Predicted effects of substitutions in an 84-residue minibinder against a B3-like DNA-binding domain

The target is a Pasteurellaceae protein containing the C-terminal B3-like DNA-binding domain of the type II restriction endonuclease NgoFVII, and the sequence used may be one domain of it.

Target sequence: MGQIEQTLLDENGELPQRSGLNWGQRDGREPNQAYIKISSTNYGFFPRDTQFKIITEDGYSFICSIAQENGKAIHTPNDNSEFGRYFREKLGIPLGAPIKTSDLIKYGRTSIHFYKINSNIYKMKF

Starting binder: QEDDENLTDDERTERDVELSTAQYARRRLIALGTPEGLREAAALARRMSPSGLRILVRQAGRRRSRAGRILYRILTRVLRAKEQ

Backbone model:
Amino acid sequence: MGQIEQTLLDENGELPQRSGLNWGQRDGREPNQAYIKISSTNYGFFPRDTQFKIITEDGYSFICSIAQENGKAIHTPNDNSEFGRYFREKLGIPLGAPIKTSDLIKYGRTSIHFYKINSNIYKMKF
Amino acid sequence: QEDDENLTDDERTERDVELSTAQYARRRLIALGTPEGLREAAALARRMSPSGLRILVRQAGRRRSRAGRILYRILTRVLRAKEQ
């Protein structure tokens, strides 16, 4: 109810190379564009039809929306590169570079933990 | 639309994120009325895909105000730069 764990890895145990955190790696996109894909078991955790804030322990704040048709993605519609920059900085990877599965393994985490603070504010630990 | 049956899950997710981005941008377009709002809309447009931006261009073209005409020109210029 008040927390979930969302893996960044696909069914094969790999970080997707052209979607999610690597969405910007598609041709013609700004390379840091990203969204956080939400597994079907977690679809009900975040509010739909409204913006909400995600905060981090290290002082970041993100204004987010859920992609409404399927509820499968968290993104920052004012600037869809915000998550891509945040995760690259946390992982120690140059901005714009692809993120590899080995980067997550070296970092020591392959999942994001989310905590519900209230209806409009959530906390993300990575 | 018929193209949904041919999209992968990742392609559907990308489409949904682009539509969500365009919807957010549309709400900010409605709030326009100041030079600051026009600059924000232009900055947002530069970060959008062409498909989402076409929605904003269509909306700006429907407005008959001076601000709407200015916005239309700005957004159309950004869209052209993205397409060629």

Every structure, contact and effect on binding reported here is computed, using a structure prediction model and its scoring of the interface; none is measured.

The first step combines E14I, R15K and V17A, all in the binder's second helix. The set is predicted to be strongly damaging, and the starting design remains the parent. In that parent, E14 hydrogen-bonds to target W23 and forms salt bridges with target R26 and R29, while V17 lies against W23, Y35, A67 and H75. R15 has no steady contact. The model cannot place the variant with confidence, so its new contacts are unknown. A likely reason is that isoleucine cannot replace the negative charge of E14 beside two arginines, though the smaller A17 may also contribute.

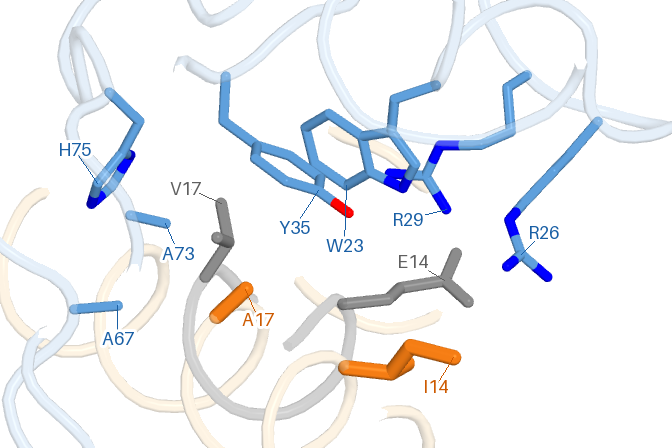
V17A and E14I, laid onto the earlier design's pose, with the old side chains gray, the new ones orange and target residues including W23, R26, R29, Y35 and H75 blue. The close-ups each come from a single predicted structure, whose polar contacts are dashed; the text goes by what most predictions agree on, which may be fewer bonds.

The next step brings together T13I and Q23F in helix 2 and R47K in helix 3. The modelled interface improves by a large margin, and all three substitutions are carried forward. T13 touches target Y35; I13 touches both Y35 and K72. Neither Q23 nor F23 has a steady contact, and K47 loses the hydrogen bond that R47 makes to the backbone of N78. The binder also shifts on the target: E14 gives up its contacts with W23's hydrogen-bonding group and with R29, keeps its salt bridge with R26 and gains a hydrogen bond to Y35, while D16 gains one to Q68. The larger hydrophobic surface of I13 may help, but the gain cannot be assigned to any one substitution.

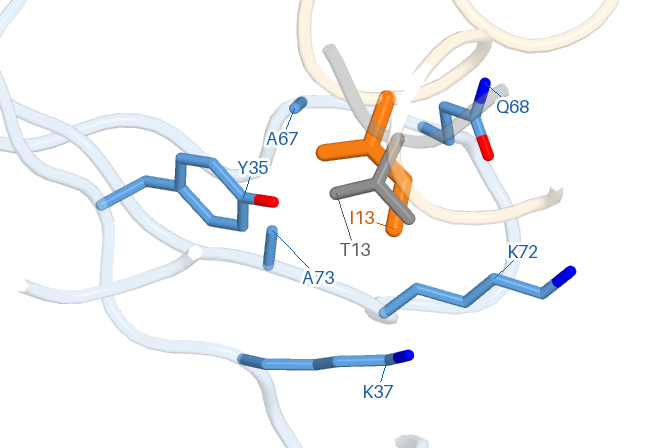
T13I near target residues Y35, K37, A67, Q68, K72 and A73.

Four substitutions in helix 2 follow: D10F, I13N, V17N and T21H. Together they are far inferior to the parent by the score, and none is kept. In the parent, D10 hydrogen-bonds to target S19 and pairs with the positive charge of K37, I13 rests against Y35 and K72, V17 against W23 and H75, and T21 hydrogen-bonds to N80. No reliable placement is predicted for the variant. The set removes a negative charge opposite a lysine and puts polar asparagines where two hydrophobic side chains meet aromatic residues, which plausibly accounts for the loss.

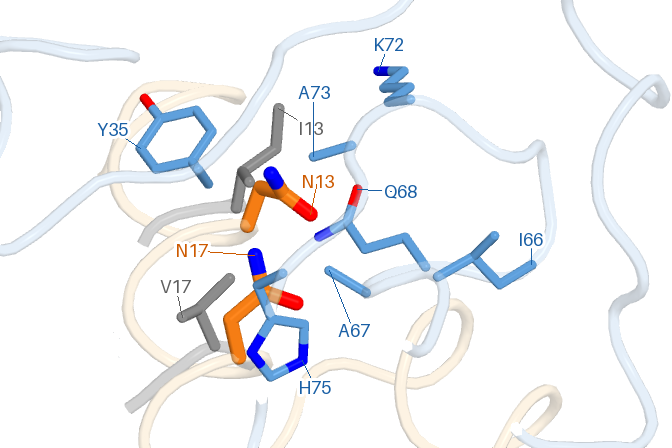
V17N and I13N, laid onto the earlier design's pose, near target residues including Y35, Q68, K72 and H75.

D4E in helix 1, M48L in a loop and V57I in helix 4 are tried next. The modelled interface deteriorates, and the parent stands. None of the three positions has a steady target contact before or after the change, so the contacts do not explain the result.

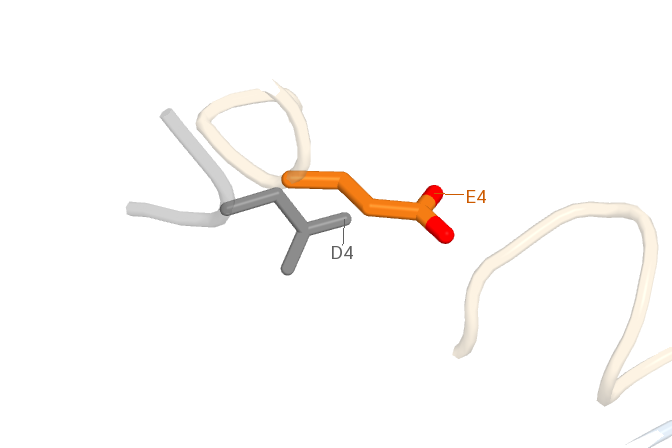
D4E, with no target residue close enough to be drawn.

The following step pairs I13T in helix 2 with Q59R in helix 4. It is predicted to be advantageous, and both substitutions enter the parent. T13 exchanges the hydrophobic contacts of I13 with target Y35 and K72 for hydrogen bonds to Q68 and K72. Q59 already touches D49 and hydrogen-bonds to S65; R59 keeps both contacts and adds hydrogen bonds to the backbone of R48 and I66. Some contacts disappear elsewhere, including the salt bridge between D9 and K37. The longer, positively charged arginine probably suits this polar stretch beside D49, but the separate contribution of T13 is unknown.

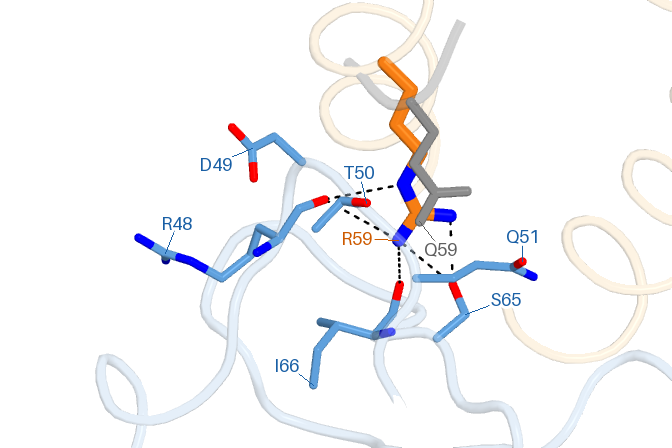
Q59R near target residues R48, D49, T50, Q51, S65 and I66.

E11A, E14Y and E18W in helix 2 are then combined with R58K in helix 4. This set is predicted to be severely damaging and is dropped. E11 and E14 both form salt bridges with target R26, E18 forms one with R29 while lying against W23, and R58 pairs with E69. The variant has no dependable modelled position. Three negative charges facing the target's arginines vanish at once, a plausible cause; R58K preserves its charge, and its own effect cannot be separated.

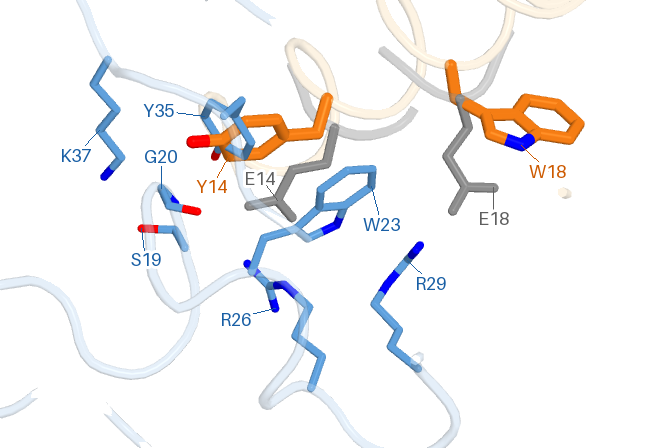
E14Y and E18W, laid onto the earlier design's pose, near target residues including W23, R26, R29, Y35 and K37.

A smaller set, E18M in helix 2 with R62W in helix 4, comes next. By the score it is far inferior, and the parent is retained. E18 pairs with target R29 and touches W23; R62 pairs with target D49. The model again gives no trustworthy placement. Both substitutions swap a charged side chain for an uncharged one opposite a target residue of opposite charge, which probably weakens the predicted interface at both ends.

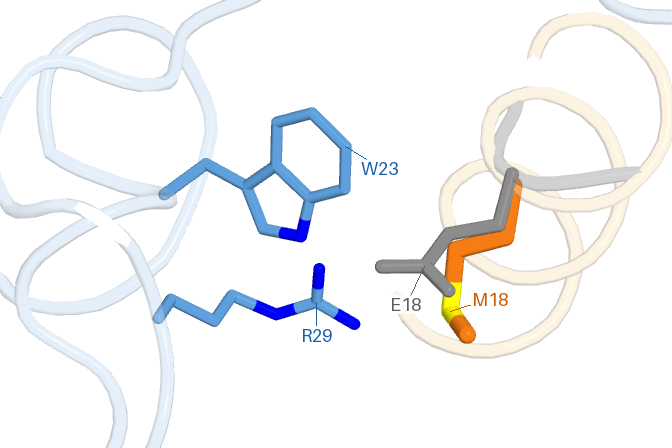
E18M near target residues W23 and R29.

T21L in helix 2 is tested with S49N in a loop. The pair is predicted to be highly damaging and is not adopted. T21 hydrogen-bonds to target N80, whereas S49 makes only marginal contact with Q68. The variant's position is uncertain, so its replacement contacts cannot be read. Leucine has no side-chain hydrogen-bonding group to offer N80, which may matter, although S49N is not tested alone.

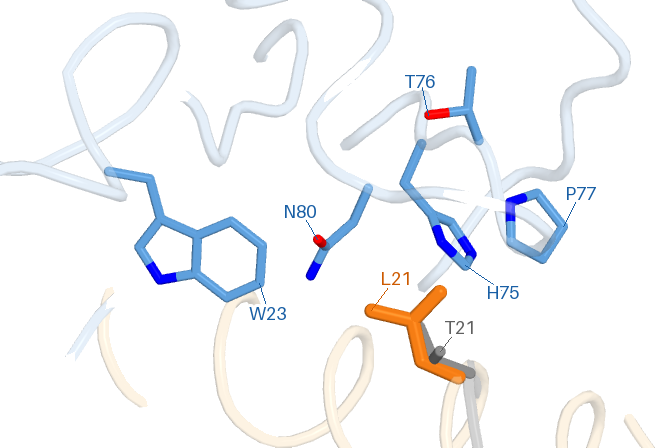
T21L near target residues W23, H75, T76, P77 and N80.

Y24E in helix 2 and R59Q in helix 4 form the next step. The modelled interface deteriorates, though less drastically than in the preceding one, and the parent is unchanged. Y24 lies against target Q51, P77 and N78; E24 hydrogen-bonds to Q51 and still touches P77, but loses N78. Q59 keeps the hydrogen bond to S65 and the contact with D49, but not R59's hydrogen bonds to the backbone of R48 and I66. T21 gains contacts with P77 and N80 that do not compensate. The loss of arginine's reach and charge is a reasonable explanation, shared with the change at 24.

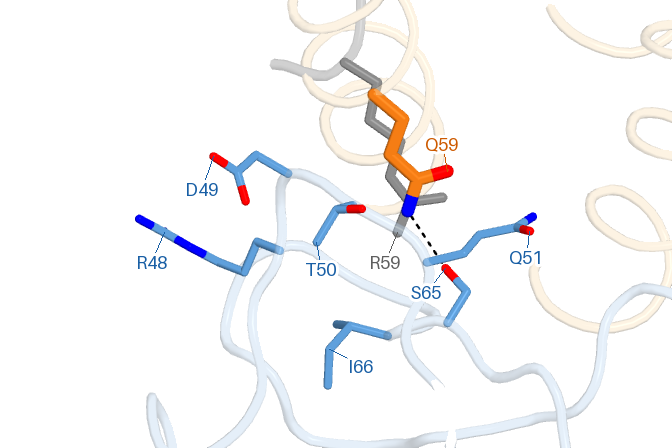
R59Q near target residues R48, D49, T50, Q51, S65 and I66.

D4E returns, now with M48F in the loop and V78A in helix 5. The combination is inferior by the score and goes no further. All three positions lack steady target contacts in both designs, so the decline has no visible explanation at the interface.

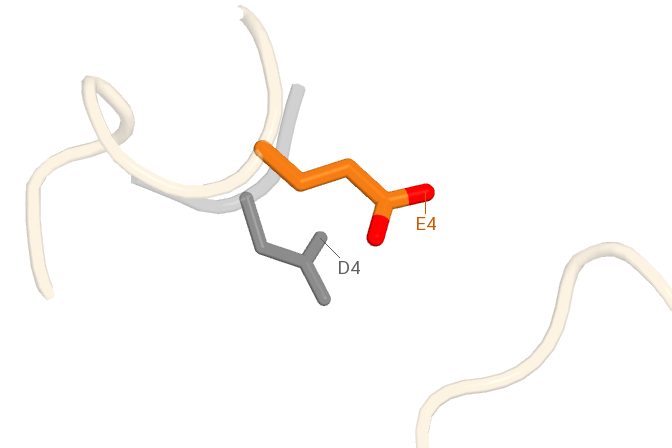
D4E, with no target residue close enough to be drawn.

In helix 4, R54P and I55A are introduced together. They are predicted to be strongly damaging, and the parent persists. R54 forms a salt bridge with target E69, and P54 has no steady contact. I55 lies against R48, Q68 and E69, while A55 keeps only faint contact with the last two. The binder shifts, and E11 loses its salt bridge with R26 and T13 its hydrogen bond to Q68. Proline fits poorly inside a helix and lacks arginine's charge, so it may be the greater problem, but I55A also removes hydrophobic surface.

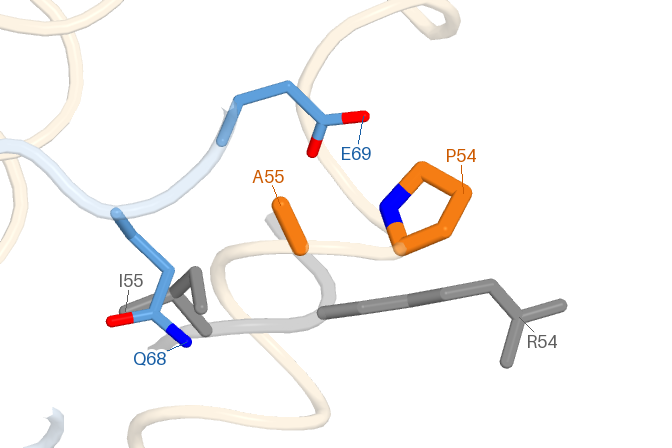
I55A and R54P, with the old binder laid onto the new pose, near target residues Q68 and E69.

The next step spans two helices, with E14H, E18N and Y24G in helix 2 and R62A in helix 4. The modelled interface deteriorates greatly, and nothing is carried forward. The parent's E14 pairs with target R26 and touches W23 and Y35, E18 pairs with R29, Y24 contacts Q51, P77 and N78, and R62 pairs with D49. The variant cannot be positioned reliably. Losing two acids opposite arginines and one arginine opposite an aspartate is a likely contributor, with the loss of Y24's bulk another possibility.

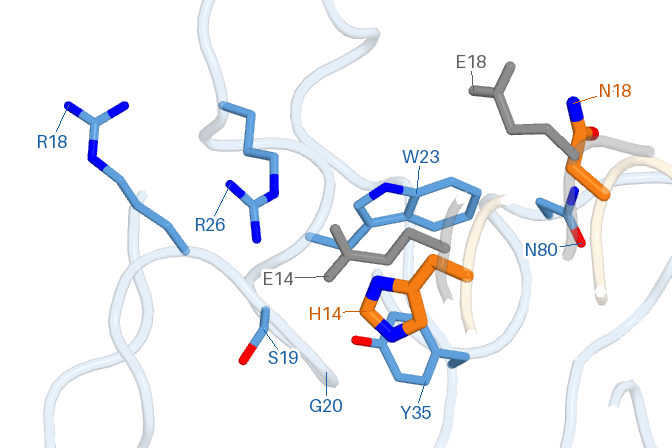
E14H and E18N, laid onto the earlier design's pose, near target residues including W23, R26, Y35 and N80.

D4E appears once more, alongside Y24N in helix 2, L44I in helix 3 and R63Q in a loop. The set is superior by the score, and all four substitutions join the parent. Only position 24 has steady target contacts: N24 replaces Y24's broad contact with Q51, P77 and N78 by hydrogen bonds to Q51 and N78, while still touching P77. R58 gains contact with R48, and R59 loses its hydrogen bond to that residue's backbone. A small polar amide plausibly suits the polar pair Q51 and N78, although the other three substitutions could contribute in ways the contacts do not show.

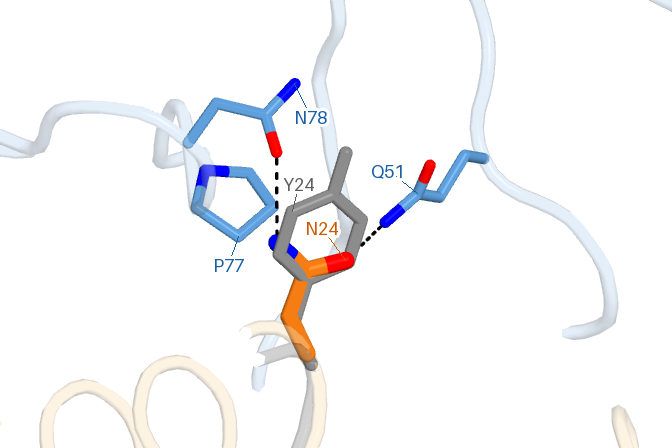
Y24N near target residues Q51, P77 and N78.

N24Y and R27M in helix 2 are now joined by M48F in a loop and A67V in helix 5. This set is predicted to be highly damaging, and the parent is kept. Y24 touches target Q51, S65 and P77 but lacks N24's hydrogen bonds to Q51 and N78. R27 has only a slight contact with N78, which M27 loses; positions 48 and 67 have none. The binder shifts, and E11 loses its salt bridge with R26. Tyrosine at 24 occurs in earlier parents, so it is unlikely to explain so large a drop by itself.

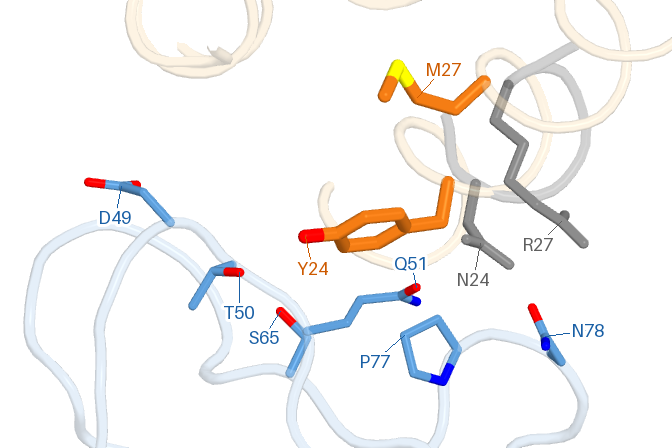
N24Y and R27M near target residues D49, T50, Q51, S65, P77 and N78.

D10Q and E11L in helix 2 are combined with R59G in helix 4. The result is far inferior by the score, and the substitutions are discarded. D10 pairs with target K37 and hydrogen-bonds to S19; Q10 makes only weak contacts. E11 pairs with R26, which L11 merely grazes. R59 touches D49 and T50 and hydrogen-bonds to S65 and the backbone of I66, all of which G59 loses. The removal of two negative charges facing basic residues, plus a long side chain, offers a sufficient but unseparated explanation.

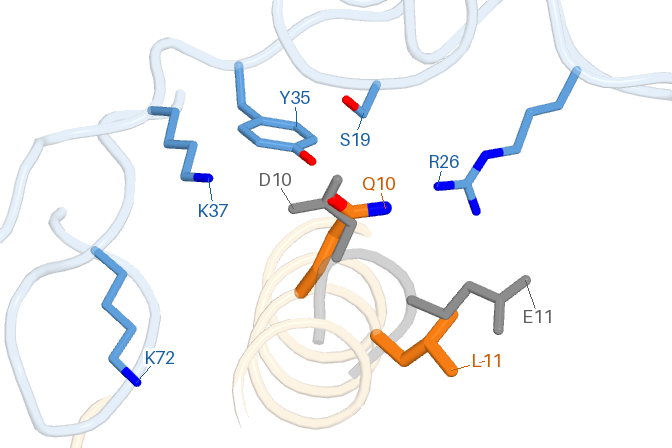
D10Q and E11L near target residues S19, R26, Y35, K37 and K72.

R58S and R59I alter neighbouring positions in helix 4. The pair is predicted to be severely damaging, and the parent is unchanged. R58 forms a salt bridge with target E69 and also touches R48 and D49, while R59 has the contacts just described. Neither S58 nor I59 has a steady contact. The loss of two long, positively charged side chains beside E69 and D49 is the probable cause.

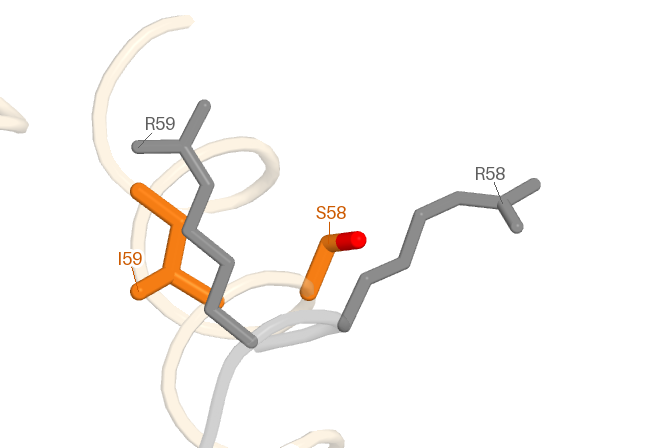
R59I and R58S, with the old binder laid onto the new pose and no target residue close enough to be drawn.

The best design overall is therefore the one formed by the step containing Y24N. It is far superior to the start by the score, and its predicted interface is confident. It carries D4E, Q23F, Y24N, L44I, R47K, Q59R and R63Q; position 13 is threonine again, as at the start.

Final binder: QEDEENLTDDERTERDVELSTAFNARRRLIALGTPEGLREAAAIARKMSPSGLRILVRRAGRQRSRAGRILYRILTRVLRAKEQ

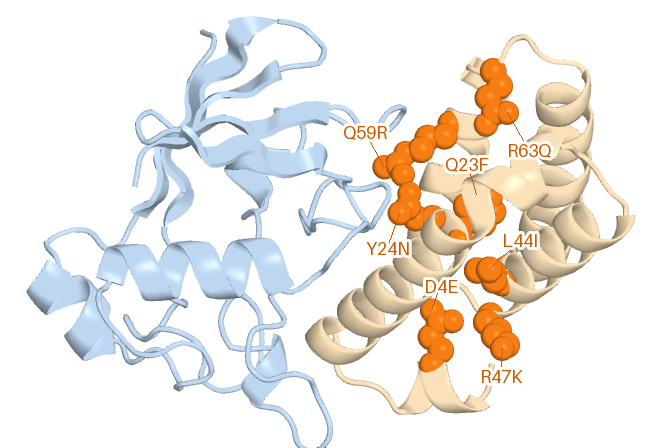
The whole final complex, with the target pale blue, the binder pale orange and the side chains that differ from the start shown as orange spheres.

The predictions favor a binder that meets this target with two helices of opposite character. Helix 2 supplies acids: D10 faces target K37, E11 and E14 face R26, and E18 faces R29. Every set that replaces any of these acids with an uncharged or aromatic residue is far worse, although none of them is tested alone. Between the acids, V17 offers modest hydrophobic contact with W23 and H75, and sets with alanine or asparagine there fare badly. Position 13 accepts either threonine or isoleucine in successful parents. T21 favors a small hydrogen-bonding side chain near N80, and position 24 favors asparagine near Q51 and N78, with tyrosine workable in earlier parents.

Helix 4 supplies arginines: R54 and R58 face E69, R62 faces D49, and R59 reaches S65 and the backbone of I66. Glutamine at 59 belongs to a milder loss, glycine and isoleucine to large ones. I55 adds hydrophobic contact beside Q68 and E69. The predictions advise against removing these charges, placing proline within helix 4, or assuming that positions without contacts are neutral: substitutions at 48 occur only in sets that lose, for reasons the contacts do not reveal.